# Fitting a minibinder to a bacterial NTPase

The surface this binder covers on its target, a bacterial NTPase, is a mostly helical patch where hydrophobic side chains lie among lysines and acidic residues, beside a short loop. The binder has 71 residues and meets the patch with its second and third helices.

Target sequence: MGGNLLITGRPGVGKTTVLRKVADHFGSGAIGFLTEEIREQGKRVGFKVSTLDGREGLLAHVDVSSPYRVGRYGVLVSDFELVAVDPLFRQLNEARLVILDEIGKMELYSKKFVELIFTLLDHPIPLLASITERPHPLADAIKQRPDVELIAVSPSNRNHLPERLVGRLEKMLKV

Starting binder: MEHIMNNLERRLREMLRDAFDKGLPLAEIFRKYFNLVDEVKAENGGAELFKDEEEMLAFFLKIYAEEKAKR

Predicted starting complex, target first:
């Protein structure tokens, strides 16, 4: 079917770095977003989403009051949708591939993101995404799909994985 | 309480059978489910039907698998 490549691994193992390197290789041919920590005085206080075409938005923060929470972080679901999700729906038919970091608990609070993910999984466009190792009903169901290849990131493979993924994705794009 | 959840389950199973007959994509089925939950919530005075989003999603996945298996 379409190319659905998902990477997993413990927080801090290098998943975002792997995805960023792949995104850099494909340049403007890739759409999607990456997630980064926000730190103040050495303490993690939140997360931001950065789209591959240069937009940014707040995903979650300790000072946000929200019914959607992960640990001590309130999730700004509507802001995430406006910055990252809505544009992807519009861009899908003109993009060559999609790169997402992460299919995780914060992002899965967005019903629009749930719709986007299942649209992408069934779409012929190549998808490269990170997915949470933590238990989650949708994440677990996605990992079990026969059209999903799951690749664990480890210290032993992370330095070579970007080149491997680029090669895989270039083959999918030729066809 | 139990009657409300039984009502939701019945309507979800009916929606799923119709969606399978029509070959609707899973993304559209999720959207219809989210709308159905909102409708039943409104019919129940706005009270939450699930303790959290993961319970709501797990409920869908269970019923979806059961109805899919009948096909």
């Amino acid at each position: 079917m379409g190319g659905n490549l998902l990477i997993t691994g413990r927080p801090g193992v290098g998943k975002t770095t792997v995805l960023r390197k792949v995104a850099d290789h494909f340049g403007s041919g890739a759409i999607g977003f990456l997630t980064e920590e926000i730190r103040e005085q050495g303490k993690r206080v939140g997360f931001k989403v950065s789209t591959l075409d240069g937009r940014e938005g707040l995903l979650a923060h300790v000072d946000v009051s929200s019914p959607y929470r992960v640990g001590r972080y309130g999730v700004l679901v509507s802001d995430f949708e406006l910055v990252a999700v809505d544009p992807l729906f519009r861009q899908l038919n003109e993009a060559r591939l999609v790169i997402l970091d992460e299919i995780g608990k914060m992002e899965l609070y967005s019903k629009k993101f749930v719709e986007l993910i299942f649209t992408l999984l069934d779409h012929p466009i190549p998808l490269l995404a990170s997915i949470t190792e933590r238990p989650h009903p949708l994440a677990d169901a996605i990992k079990q799909r026969p059209d999903v290849e799951l690749i664990a990131v480890s210290p032993s493979n992370r330095n070579h994985l970007p080149e491997r993924l680029v090669g895989r994705l270039e083959k999918m794009l030729k066809v | 309480m139990e009657h409300i959840m039984n009502n939701l389950e019945r309507r979800l199973r009916e929606m799923l059978r119709d969606a399978f007959d029509k070959g609707l994509p899973l993304a559209e089925i999720f959207r219809k489910y989210f709308n159905l939950v909102d409708e039943v919530k409104a019919e129940n005075g706005g009270a939450e039907l699930f303790k959290d989003e993961e319970e709501m999603l797990a409920f869908f996945l269970k019923i979806y698998a059961e109805e899919k298996a009948k096909r």

All structures here are computed, and each effect reflects a prediction of interface quality rather than a measurement. Every variant is made from, and compared with, the best design so far, called the template.

## The hydrophobic middle

F30H changes a phenylalanine on binder helix 2 that rests against the target's V114, F118 and L138. The variant is predicted to bind far more weakly, and no reliable complex emerges. Histidine is smaller and more polar, so it probably pays a price for burial among these nonpolar side chains.

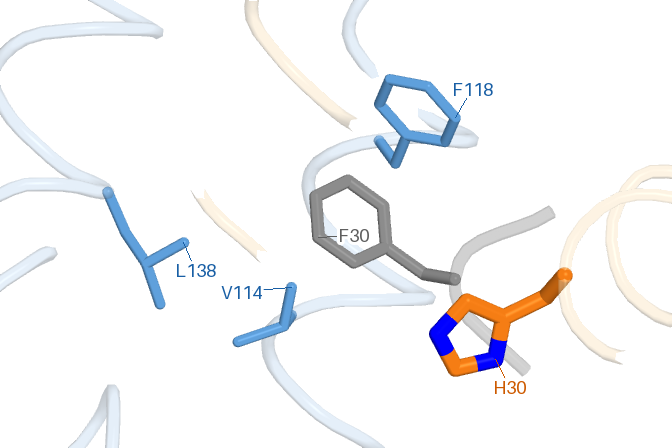
F30H beside target V114, F118 and L138, with the old side chain gray, the new one orange and target residues blue. Each close-up shows one of several predicted models, with close polar atoms joined by dashes; some don't hold up in repeat predictions, and the text doesn't count them.

On helix 3, L57F replaces a leucine that touches target L138. This variant comes out ahead in the prediction and becomes the template. The ring keeps L138 and also reaches V114 and H136, suggesting that it fills space the leucine leaves empty.

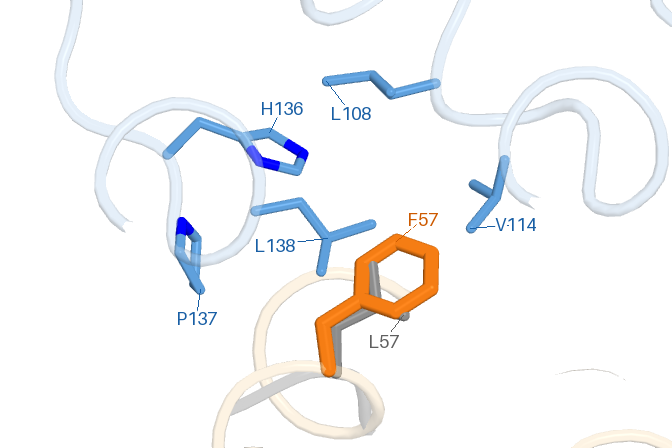
L57F with target L108, V114, H136, P137 and L138.

M15L/L26M/L49P alters one interface residue, L26, which lies against target F118. Neither M15 in helix 1 nor L49 in a loop has a lasting target contact. The trio outperforms the template in silico, and all three mutations carry forward. M26 still meets F118, the other two remain without steady contacts, and binder L61 loses target L138. These contacts do not explain the gain, and no single mutation can take the credit.

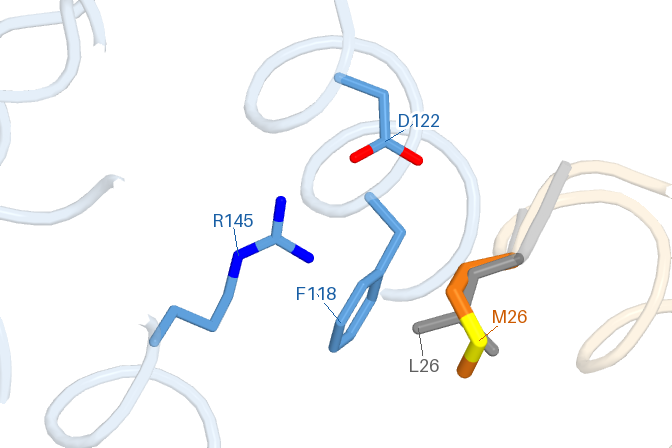
L26M with target F118, D122 and R145.

## Along the target's F118 helix and nearby loop

A27T enlarges an alanine that sits against target E115, F118 and T119. Predicted binding is much weaker. Threonine retains only E115, so its branched side chain probably cannot nestle where a methyl group does.

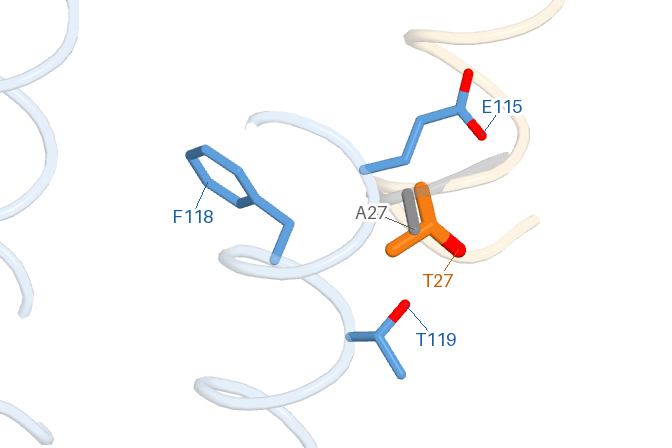
A27T with target E115, F118 and T119.

M26F/E54D/F57L spans both contact helices. In the template, M26 touches F118, F57 meets V114, H136 and L138, and E54 forms a salt bridge with K105 while leaning on H136 and P137. The variant falls far behind in the prediction. F26 keeps F118 and D54 keeps the salt bridge, but D54 and L57 both lose H136, and L57 trades V114 for P137. Binder A27 and F30 also part from F118. Undoing L57F likely contributes, though the binder's seating seems to shift more broadly.

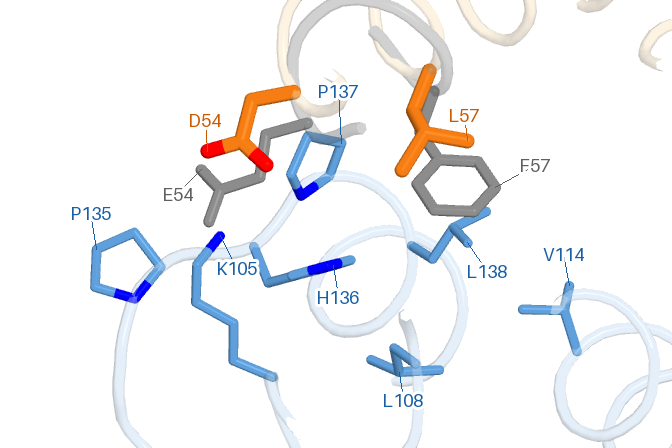
F57L and E54D with target K105, V114, H136, P137 and L138.

A27I/F34L/F57Y changes the alanine beside F118, the ring at 57, and F34, which lies on target K111 and V114. It underperforms by a wide margin in silico. Y57 preserves the ring's contacts and adds a hydrogen bond to the backbone of target L108. However, I27 loses T119, L34 loses V114, and binder D38 loses its salt bridge with K111. Poorer packing along helix 2 may outweigh the new bond.

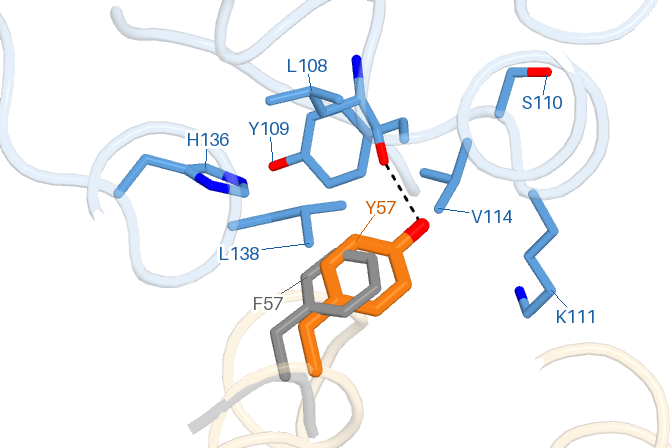
F57Y with target L108, V114, H136 and L138.

## The edge around target K105 and Y109

E53W swaps out a glutamate that pairs with target K105 and touches Y109. The prediction is essentially unchanged, so the template stays. Tryptophan spreads across Y68, L108, Y109 and K111, and that extra packing may simply offset the lost salt bridge.

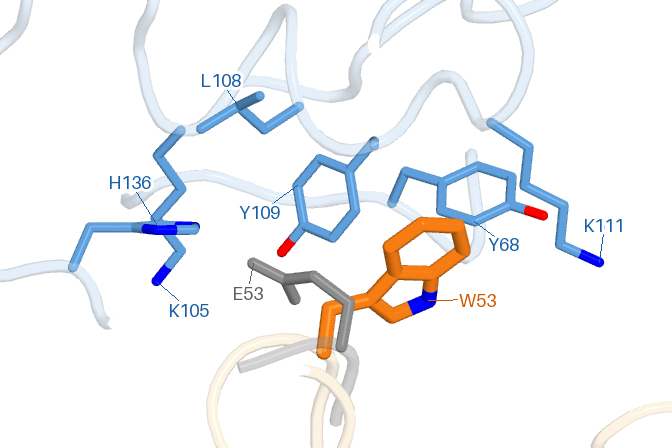
E53W with target Y68, K105, L108, Y109 and K111.

## Across both contact helices

A27G/F30L/F34M trims the helix 2 residues that cover the target from K111 to T119, along with L138. The variant is predicted to bind more weakly. G27 only grazes the alanine's partners, L30 no longer reaches L138, and binder F57 loses H136, although M34 keeps K111 and V114. Smaller side chains probably leave the interface underfilled, and glycine also tends to loosen helices.

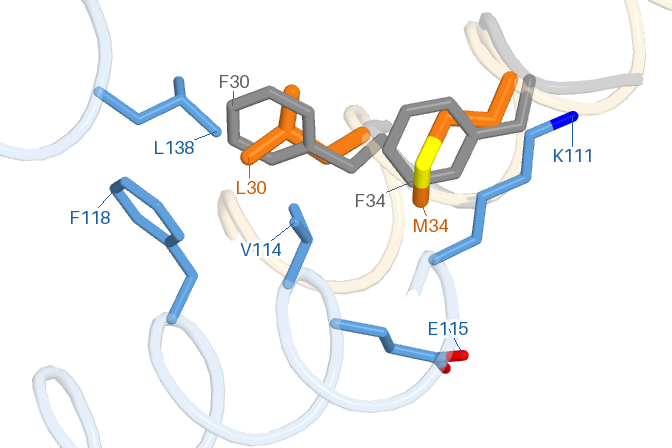
F30L and F34M with target K111, V114, E115, F118 and L138.

A27R/F30H/L61E puts polar groups at A27 and F30, both against target F118, and at L61, which touches P137 and A141. It comes out far behind in the prediction, with no dependable placement on the target. F30H alone has the same effect, so this says little about the two new charges.

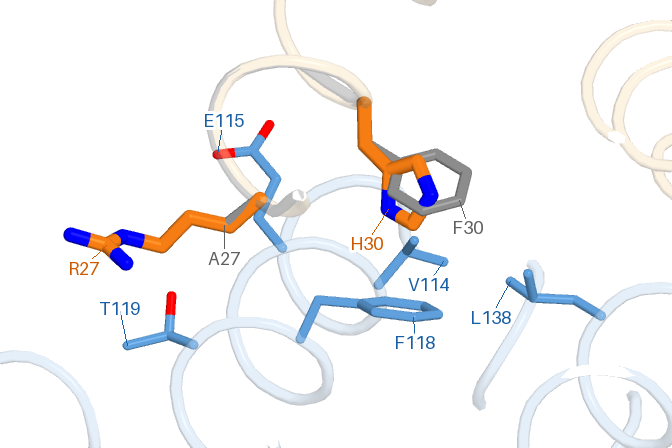
A27R and F30H laid onto the template's pose, with target V114, E115, F118, T119 and L138.

M26G/F57K/A58P replaces the methionine on F118, the ring between V114 and H136, and an alanine against target P137. Predicted binding drops sharply, and the binder's position is uncertain. Plausible causes include lost packing at 26, a charge in a hydrophobic site at 57, and a proline disrupting helix 3.

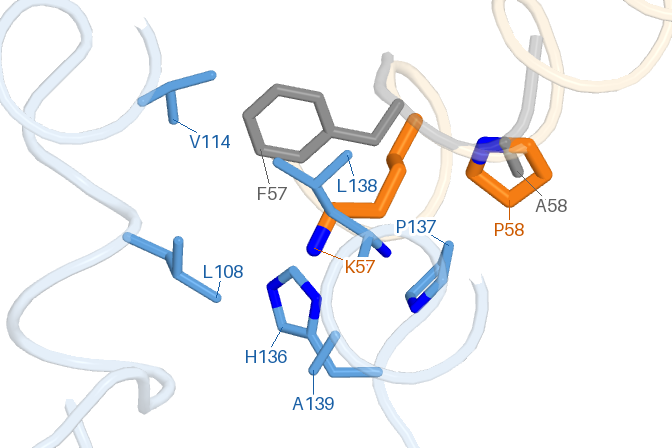
F57K and A58P laid onto the template's pose, with target L108, V114, H136, P137 and L138.

M26F/A27K/E54S changes two neighbors that face F118, plus the glutamate that bridges to K105. The variant underperforms badly in silico and yields no trustworthy complex. Lysine is likely too large for the space at 27, and serine cannot form a salt bridge, but their effects cannot be separated from that of M26F.

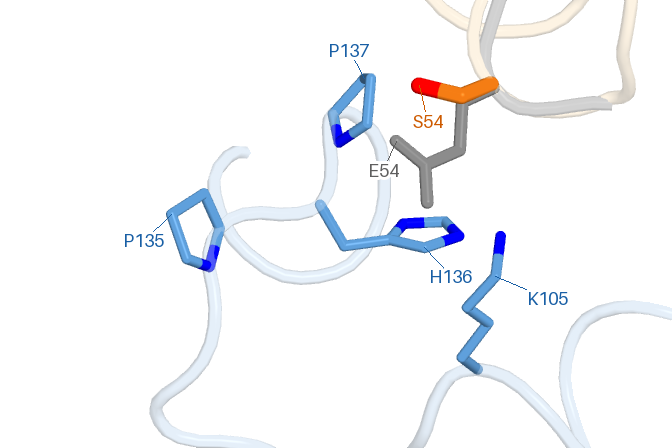
E54S laid onto the template's pose, with target K105, P135, H136 and P137.

## Around target K111 and E115

F34E puts an acid in place of the ring on K111 and V114. It is predicted to bind much more weakly. E34 still touches K111 but loses V114 and sits near the like charge of target E115. The salt bridge from D38 to K111 disappears too, as does F30's contact with L138. Repulsion and lost hydrophobic cover probably both matter, despite the inviting lysine nearby.

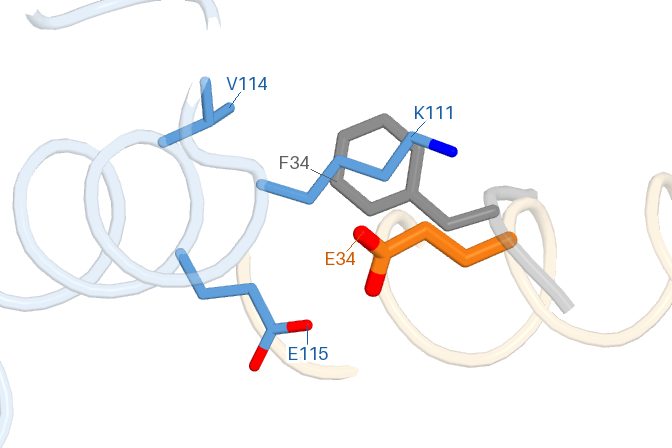
F34E with target K111, V114 and E115.

R31H replaces an arginine that lies against target E115 and forms a salt bridge with it. The variant comes out level in the prediction and is not kept. Histidine stays against E115 and makes a hydrogen bond, which appears to be an adequate substitute.

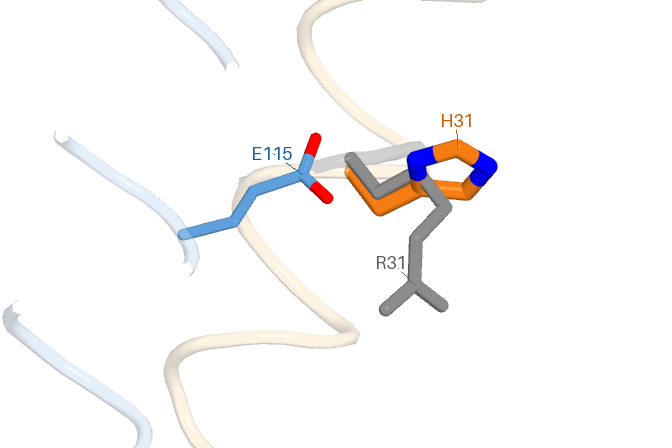
R31H with target E115.

## From target V114 to P137

A27N/F34Q/F57L alters the alanine against E115, F118 and T119, and two rings that share target V114. It lands far behind in the prediction, without a credible binding position. Polar amides probably suit the snug, nonpolar contacts at 27 and 34 poorly, while leucine gives up the ring's reach at 57.

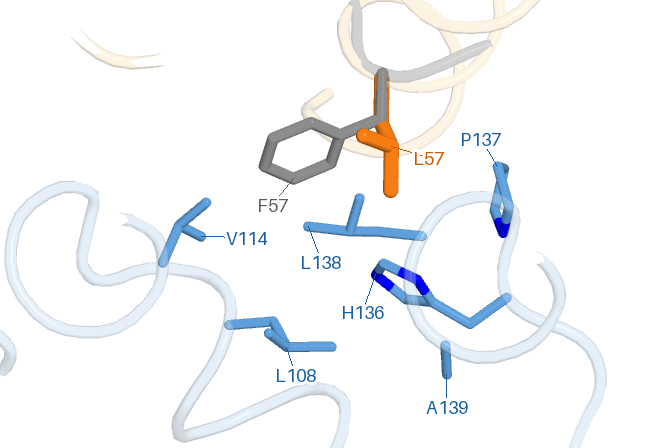
F57L laid onto the template's pose, with target L108, V114, H136, P137 and L138.

E54D/M56I/A58F stays within helix 3, where E54 meets K105, H136 and P137, M56 only brushes K111, and A58 touches P137. This variant is predicted to bind more weakly. D54 holds K105 and P137 but again loses H136, I56 remains marginal, and F58 finds no partner beyond P137. Binder F57 gains P137, while D38 loses its salt bridge. The shorter acid or the bulkier ring may disturb the fit.

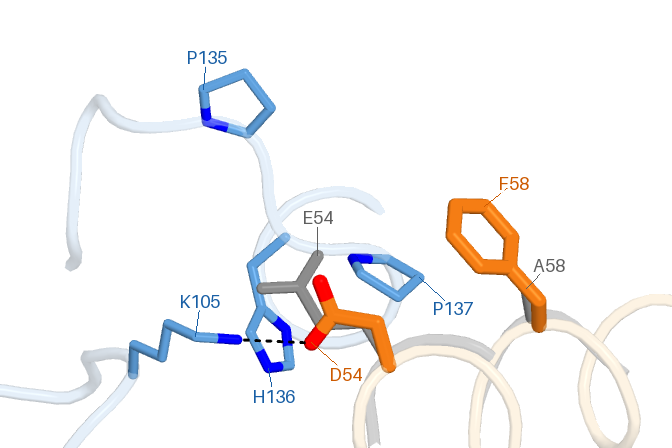
E54D and A58F with target K105, P135, H136 and P137.

A27D/F34M/E53W changes the alanine beside E115, the ring on K111 and V114, and the glutamate on K105 and Y109. It underperforms heavily in silico, leaving the complex unresolved. E53W alone is neutral, and M34 keeps its contacts in another variant, so suspicion falls on aspartate crowding in beside the acidic E115.

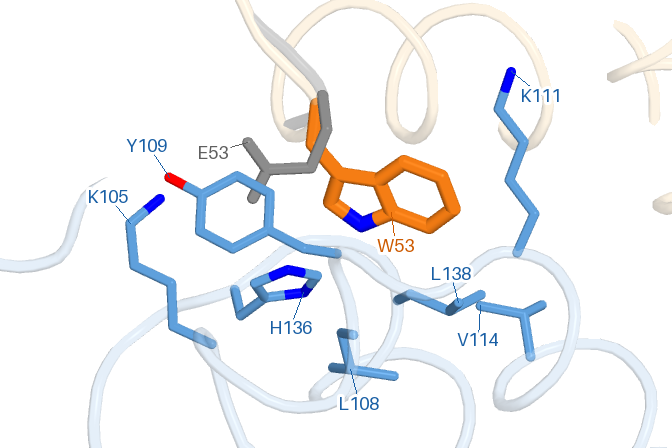
E53W laid onto the template's pose, with target K105, L108, Y109, K111 and V114.

## What this surface wants

The best design carries M15L/L26M/L49P/L57F. It is predicted to bind far more tightly than the starting binder, with a confidently modelled interface.

Final binder: MEHIMNNLERRLRELLRDAFDKGLPMAEIFRKYFNLVDEVKAENGGAEPFKDEEEMFAFFLKIYAEEKAKR

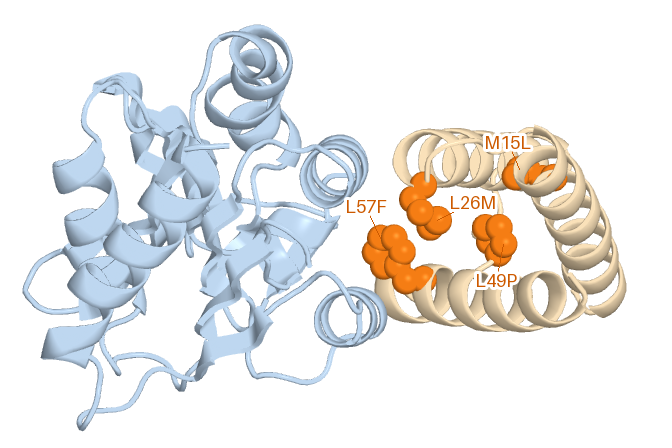
The whole final complex, with the target pale blue, the binder pale orange and side chains that differ from the start as orange spheres.

The predictions favor large hydrophobic side chains over the target's V114, F118 and L138, with phenylalanine at binder positions 30, 34 and 57. Position 27 does best as alanine, tucked against E115, F118 and T119. M26, A58 and L61 complete the nonpolar face, though they are only ever changed in combinations.

Around the rim, the favored design pairs binder R31 with E115, D38 with K111, and E53 and E54 with K105. There is some freedom here, since histidine serves at 31 and tryptophan at 53 without a predicted gain or loss. The clearest things to avoid are a polar ring at 30, an acid at 34 and added bulk at 27.